Interviewer: Which residue stands out at this site?

Designer: A glutamine on one of the target's helices, where the nanobody's CDR1 and CDR3 loops converge. The target is a Zf-HC2 domain-containing protein from Xanthomonadaceae, possibly just one domain of it. Every structure and every change in binding we discuss is computed, and none is measured.

Interviewer: Here are the sequences, numbered straight along each chain, with no antibody numbering scheme.

Target: MDAHLQARRAFRERTCAVARAPHDGAAHLARVQAAMHLGDMEPVQGALADLFVALPRTETALRQAALHLATPRLHTYVAEAFARHANGTLPAITPLATRWSVFAQPSANVPARVRRASPDHSRRLARQVVEALLEGDPLQASRIEHDFLDHCVSCQDKLAFMLASRDLRRHEIAVGDRWEQVAAWLEQHAADGVRTNASTLRQPSP

Starting nanobody: EVQLVESGGGLVQAGGSLRLSCVASGITSGLKYAAWYRQPPGNERDWVATIIDEHTFYADSVKGRFTVSRDNAKNTLYLQMNSLEPEDTATYYCWDLDTNIWGQGTLVTVSS

In silico complex, binder last:
Amino acid sequence: MDAHLQARRAFRERTCAVARAPHDGAAHLARVQAAMHLGDMEPVQGALADLFVALPRTETALRQAALHLATPRLHTYVAEAFARHANGTLPAITPLATRWSVFAQPSANVPARVRRASPDHSRRLARQVVEALLEGDPLQASRIEHDFLDHCVSCQDKLAFMLASRDLRRHEIAVGDRWEQVAAWLEQHAADGVRTNASTLRQPSP
Amino acid sequence: EVQLVESGGGLVQAGGSLRLSCVASGITSGLKYAAWYRQPPGNERDWVATIIDEHTFYADSVKGRFTVSRDNAKNTLYLQMNSLEPEDTATYYCWDLDTNIWGQGTLVTVSS
Repeated sequence: MDAHLQARRAFRERTCAVARAPHDGAAHLARVQAAMHLGDMEPVQGALADLFVALPRTETALRQAALHLATPRLHTYVAEAFARHANGTLPAITPLATRWSVFAQPSANVPARVRRASPDHSRRLARQVVEALLEGDPLQASRIEHDFLDHCVSCQDKLAFMLASRDLRRHEIAVGDRWEQVAAWLEQHAADGVRTNASTLRQPSP
Repeated sequence: EVQLVESGGGLVQAGGSLRLSCVASGITSGLKYAAWYRQPPGNERDWVATIIDEHTFYADSVKGRFTVSRDNAKNTLYLQMNSLEPEDTATYYCWDLDTNIWGQGTLVTVSS
């Protein structure tokens, strides 16, 4: 198994674990560590924000340990912002949240509920990847695309994959080989509740 | 396969000391990112100490009394526990952050 795929699966599994047990400090710390293997700042920042939001205020030293673990992956100004909250809790509405956060969020108008494999969560993820590929910064769009496809595999989210693929086809956006690989994998490993015919998806030339 | 085995627990009087060991097998990280947790009888699991590379972090309840250390050559994590109090009575667990594997625990009983 590819090391990047293994790291992304571990991170997704740990995210599911904190959703099931929001106050479990070990689960949060394991998630931050899994995020460190992804090579990207936003999953680490998002996981750390969730830890700071979810754990009781008495866990100051654990917040400090988690921040120390995360610091090599954070911008200095982000790490300093977390440090100012180590002696208390972080508000659930915080600019420190990223799209990877499940408890923290950047705006009070975003639905606050963590949803796993729900149709609403799948629709939100599908919209996010489509919007990123349509209008996003190219570097950020590439990372959102990669993470979206990892989500589809790790959580066997055929609905999210189908919705995103449909919308990208409607906008005539060419997609890379990774989309074809995920489509094939989902056909082999997910229940066939909604038929997505591979012939209806335009595949890019190599 | 990854395995963590704790040892060194036992009965000790208040004010005494114990040294716990956690021997890892099959872990490629060598316990670089590891922690001690404890579960008092009838209570939830509490964080005790964490080691991240060469940096250590301690719960307020044990700071100054407990020291976590690591022997890379022996692939062993240690918890030196001094000035033990009855409130330290618990089953102590070693945990590897990278693999998310727990040991089976070692019981420490501190008598008044």

How do they meet?

Designer: The glutamine is the target's Q33, touched by the binder's Y33, L97 and D98. Elsewhere in CDR3, W95 lies over target A26, L29 and A30, and N100 meets target R14. CDR2 covers another helical stretch, from Q64 to L69, and framework residues rest against target A26, A61 and L62.

Interviewer: The first step is L97Y, in the binder's CDR3. What happens?

Designer: Predicted affinity falls sharply. Leucine sits against target Q33, whereas with tyrosine the nanobody cannot be placed reliably. The ring may be too bulky for that spot. The starting sequence remains the working design.

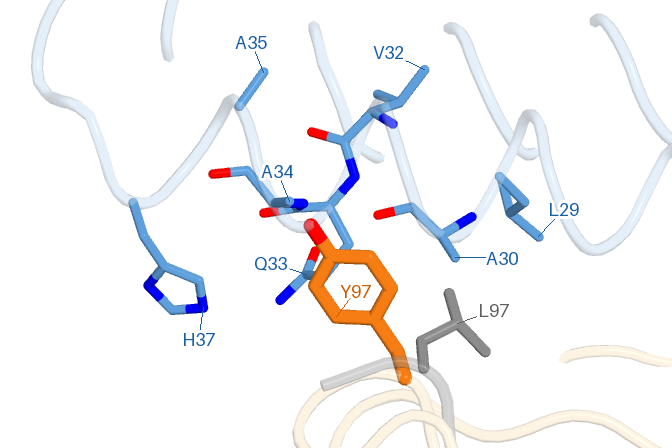
L97Y laid onto the earlier design's pose near target L29, Q33 and H37, with the old side chain gray, the new one orange and target residues blue. Here and below, any dashes link polar atoms that lie close in one sampled model; some don't hold up in repeat predictions, and the text doesn't count them.

Interviewer: And N100T, further along that loop?

Designer: It is a much poorer predicted binder, so N100 stays. Asparagine lies against target R14; threonine leaves no trustworthy model of the complex. Perhaps a side chain that branches so near the backbone suits this loop badly.

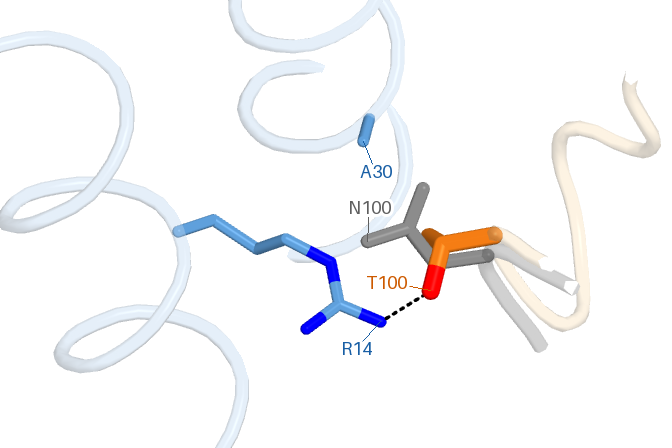
N100T beside target R14 and A30.

Interviewer: What about I52W, in CDR2?

Designer: That is predicted to be very damaging and is dropped. Isoleucine nestles among target A65, H68 and L69, and with tryptophan the binding arrangement becomes uncertain. The large indole plausibly holds CDR2 away from the helix.

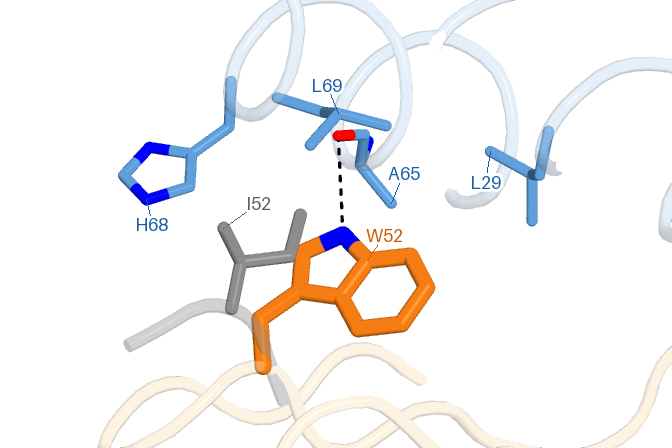
I52W with target L29, A65, H68 and L69.

Interviewer: Back in CDR3, how does D98N fare?

Designer: It is predicted to boost binding, and it enters the working design. Aspartate hydrogen-bonds to target Q33 and H37. Asparagine keeps those bonds, rests less against Q33, and adds a backbone hydrogen bond to target R14. A neutral amide can donate as well as accept hydrogen bonds and costs less to take out of water, which may explain the gain.

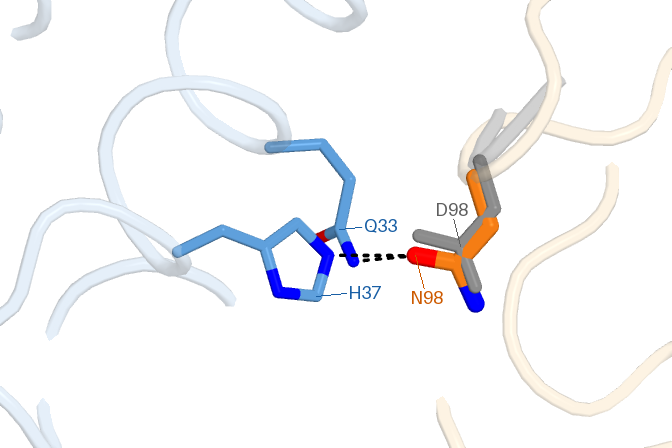
D98N next to target Q33 and H37.

Interviewer: What comes of Y33N, F57Y and N100S together?

Designer: The variant is predicted to bind worse, and none is kept. Binder position 33 trades a ring lying against target Q33 and L69 for a hydrogen bond to Q33, while binder N98 loses its own bond to that glutamine. Y57 covers target Q64, A65 and H68 as phenylalanine does, and S100 only grazes target R14 and A30. Thinner packing could be responsible, but I cannot single out one replacement.

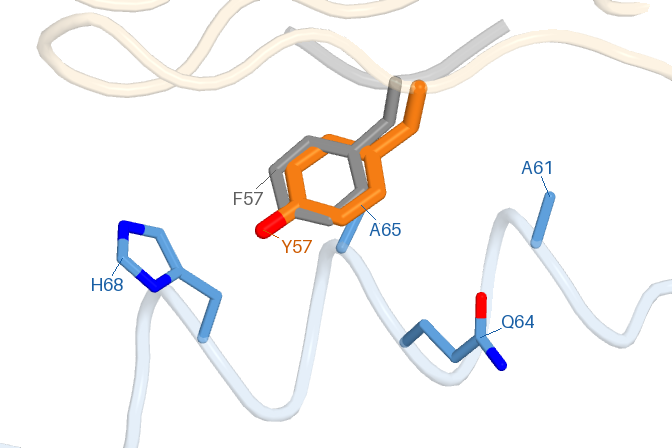
F57Y with target A61, Q64, A65 and H68.

Interviewer: What does N98Y do?

Designer: It is predicted to diminish binding, so asparagine stays. Tyrosine leans on target H37 but gives up the hydrogen bonds to Q33, H37 and R14. Contact with a ring apparently does not repay the loss of those polar links.

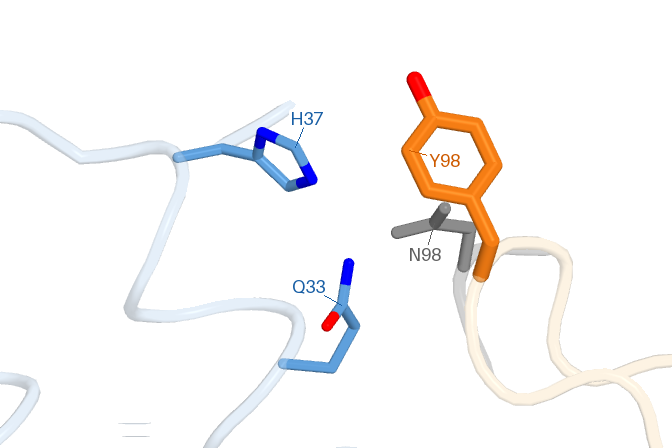
N98Y beside target Q33 and H37.

Interviewer: And N100H?

Designer: Predicted affinity drops steeply, and the working design is unchanged. Histidine still meets target R14 and also reaches A30, but binder N98 loses its hydrogen bond to target H37. I infer that the ring disturbs the neighboring part of the loop.

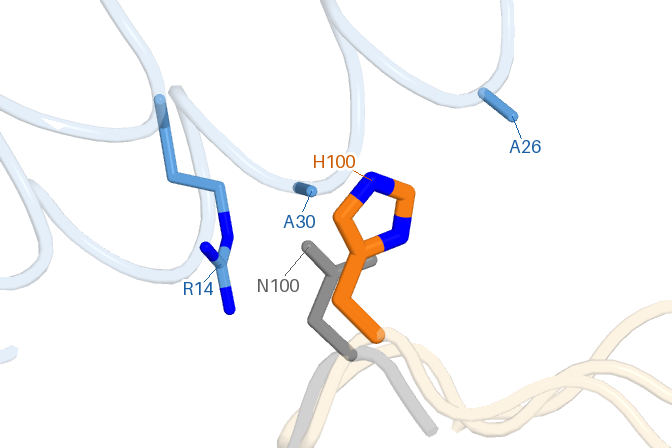
N100H with target R14, A26 and A30.

Interviewer: This step combines Y33N, I52R and F57L. How does it go?

Designer: It gives a far poorer predicted binder and is set aside. The original side chains together cover target Q33, Q64, A65, H68 and L69, and the variant has no dependable placement. Removing aromatic rings while putting a charge near a largely nonpolar patch could do that, though their shares cannot be separated here.

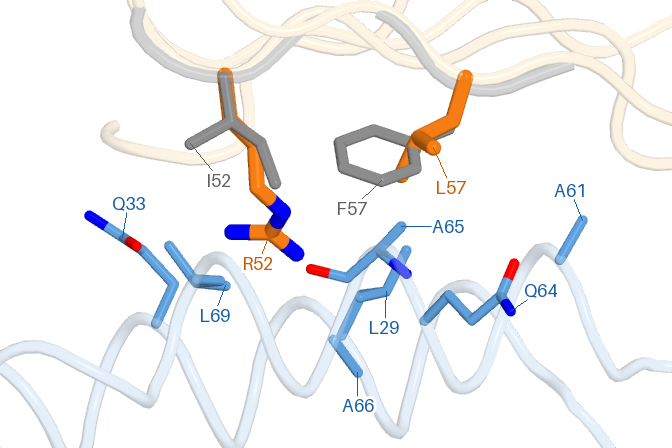
F57L and I52R laid onto the earlier design's pose, near target Q64, A65 and L69.

Interviewer: What about L97Y again, now alongside N98?

Designer: It is predicted to bind much worse here too, and is not kept. In the working design, L97 has a backbone hydrogen bond to target R14; with tyrosine, the complex is again unresolved. The difficulty seems to lie with tyrosine itself, whichever of these neighbors it has.

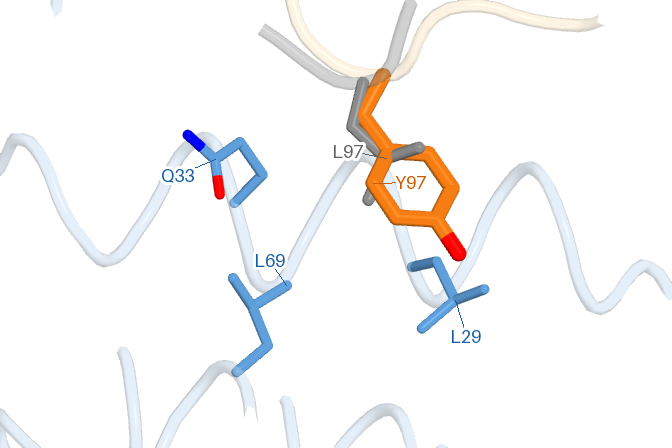
L97Y with target L29, Q33 and L69.

Interviewer: And L97I at the same position?

Designer: This is a better predicted binder and becomes the working design. In place of leucine's backbone bond to target R14, isoleucine makes close contact with target L29 and Q33. The two side chains have the same atoms and differ in branching, so the benefit probably comes from shape.

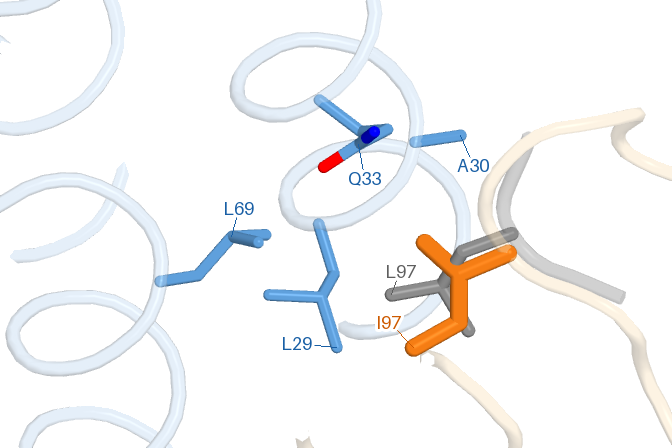
L97I among target L29, A30, Q33 and L69.

Interviewer: How does F57L behave on its own?

Designer: It is predicted to diminish binding greatly, so F57 stays. Phenylalanine spreads across target Q64, A65 and H68, while leucine yields no convincing complex. Since tyrosine retains those contacts in the earlier combination, a flat ring seems to matter more than greasiness alone.

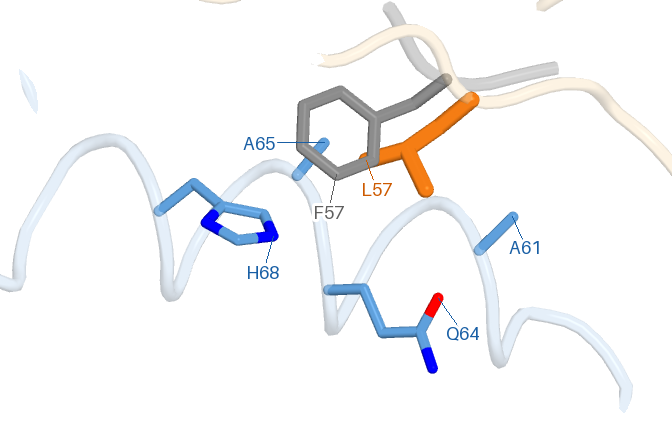
F57L with target A61, Q64, A65 and H68.

Interviewer: What about N100Q, which lengthens the amide?

Designer: It is predicted to be highly damaging and is discarded. Like histidine, glutamine touches target A30 as well as R14. Binder N98 now presses against target Q33 but loses its bond to H37. Even an extra methylene may be enough to shift the loop.

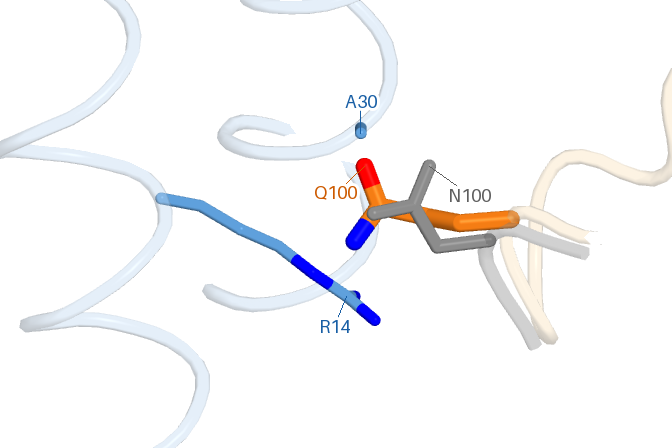
N100Q beside target R14 and A30.

Interviewer: Over in CDR1, what does Y33W give?

Designer: A large fall in predicted affinity, so it is not adopted. Tryptophan meets target Q33 and L69 just as tyrosine does, but CDR3 changes. Binder I97 leaves target L29, and N98 loses its bond to target H37 while gaining a backbone bond to Q33. The bigger ring may crowd the adjacent loop.

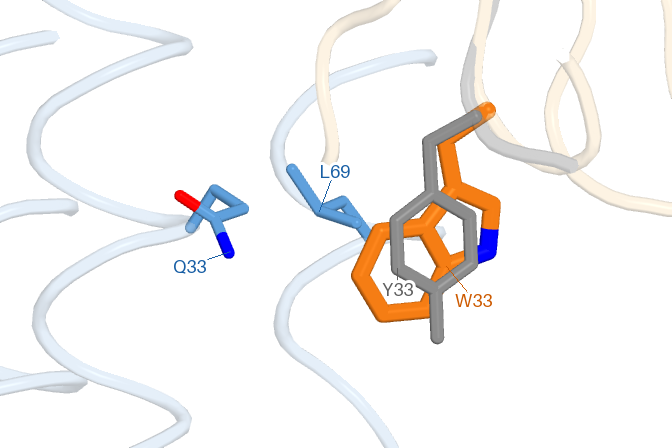
Y33W with target Q33 and L69.

Interviewer: And the combination of K32R, Y33V and H55K?

Designer: It is predicted to be advantageous, and all three join the working design. K32 has no lasting contact, and R32 merely brushes target Q33. V33 keeps tyrosine's contact with target L69 but lets go of Q33. In CDR2, K55 still lies against target H68, without histidine's hydrogen bond, and binder I52 slips off target A65. These contacts, mostly losses, do not explain the gain, and no single replacement can take the credit.

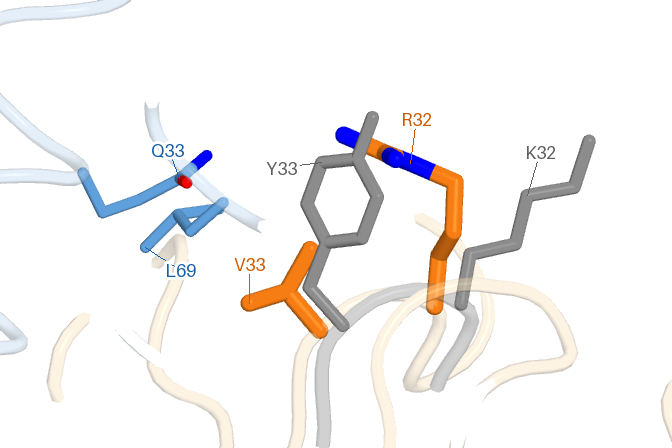
Y33V and K32R near target Q33 and L69.

Interviewer: What happens with Y58V, in CDR2?

Designer: It is predicted to be tolerated, with binding about the same, and the working design keeps tyrosine. Either side chain only skims target A61, so this position probably contributes little.

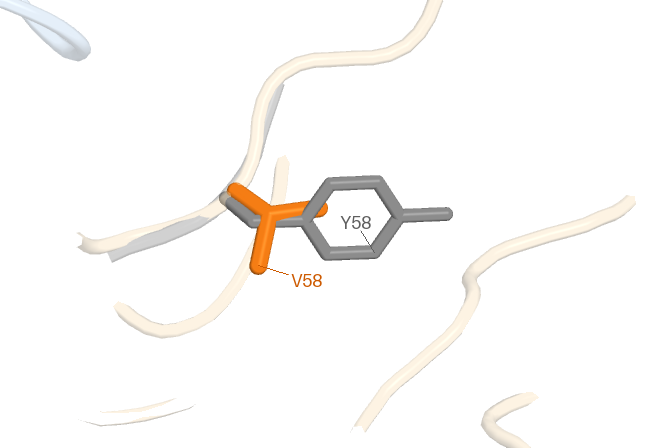
Y58V, with no target residue close enough to be drawn.

Interviewer: How about I97S, T99L and N100L, all in CDR3?

Designer: Together they are predicted to bind far worse, and none is carried forward. S97 keeps target Q33 but loses L29. L99 gives up threonine's faint contact with target R14, while L100 still meets that arginine. Binder I52 regains target A65 and N98 gains a backbone bond to R14, yet N98's bond to target H37 disappears. Losing that bond and the L29 contact may outweigh the additions, though the replacements act as a group.

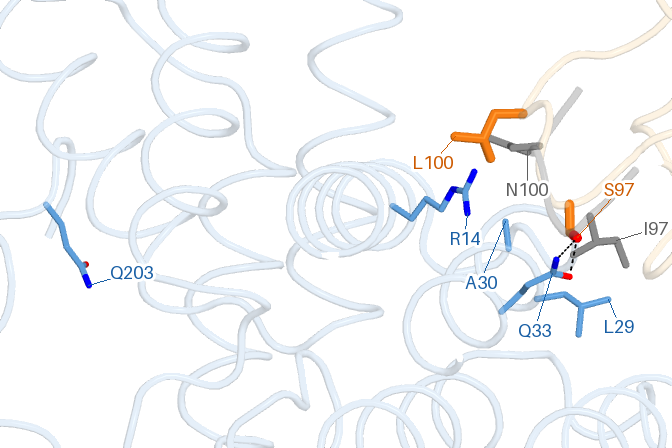
I97S and N100L with target R14, L29, A30 and Q33.

Interviewer: Which design comes out best overall?

Designer: The one carrying K32R, Y33V, H55K, L97I and D98N. It is a far better predicted binder than the start, and its interface is modelled with confidence. That model also shows a salt bridge between the unchanged framework residue R45 and target D24.

Its sequence is: EVQLVESGGGLVQAGGSLRLSCVASGITSGLRVAAWYRQPPGNERDWVATIIDEKTFYADSVKGRFTVSRDNAKNTLYLQMNSLEPEDTATYYCWDINTNIWGQGTLVTVSS

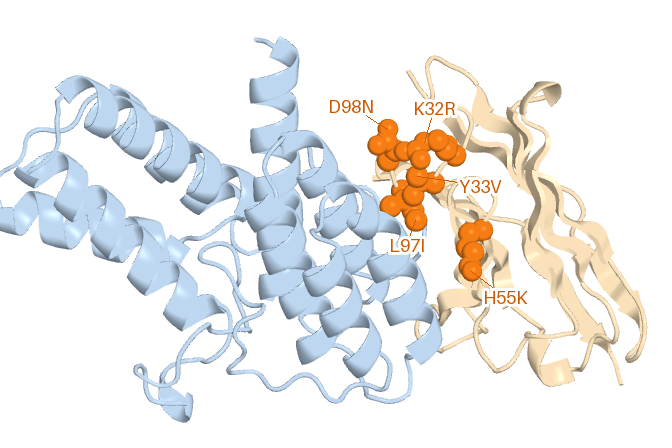
The whole final complex, with the target pale blue, the binder pale orange and side chains that differ from the start as orange spheres.

Interviewer: So what does this target want from a binder?

Designer: The predictions favor a close fit against its helices. In CDR3, that means isoleucine at 97 against target L29 and Q33, asparagine at 98 bonding to Q33 and H37, and asparagine at 100 beside R14. In CDR2, they favor an aromatic ring at 57 over target Q64, A65 and H68, with isoleucine at 52 against H68 and L69. Valine at binder position 33 and lysine at 55 are supported only as a set with R32.

The binder's W95, W102 and Y37 cover target A26, with Y37 bonding to its backbone, and W47 covers target A61 and L62. None of these is varied, so their importance is inferred from contacts alone.

The predictions disfavor tryptophan at binder positions 33 and 52, tyrosine at 97 and 98, leucine at 57, and every substitute tried alone at 100. Above all, avoid adding bulk that pulls N98 off target H37: each variant reshaping CDR3 so that this bond is lost is predicted to bind worse, even when it gains other contacts.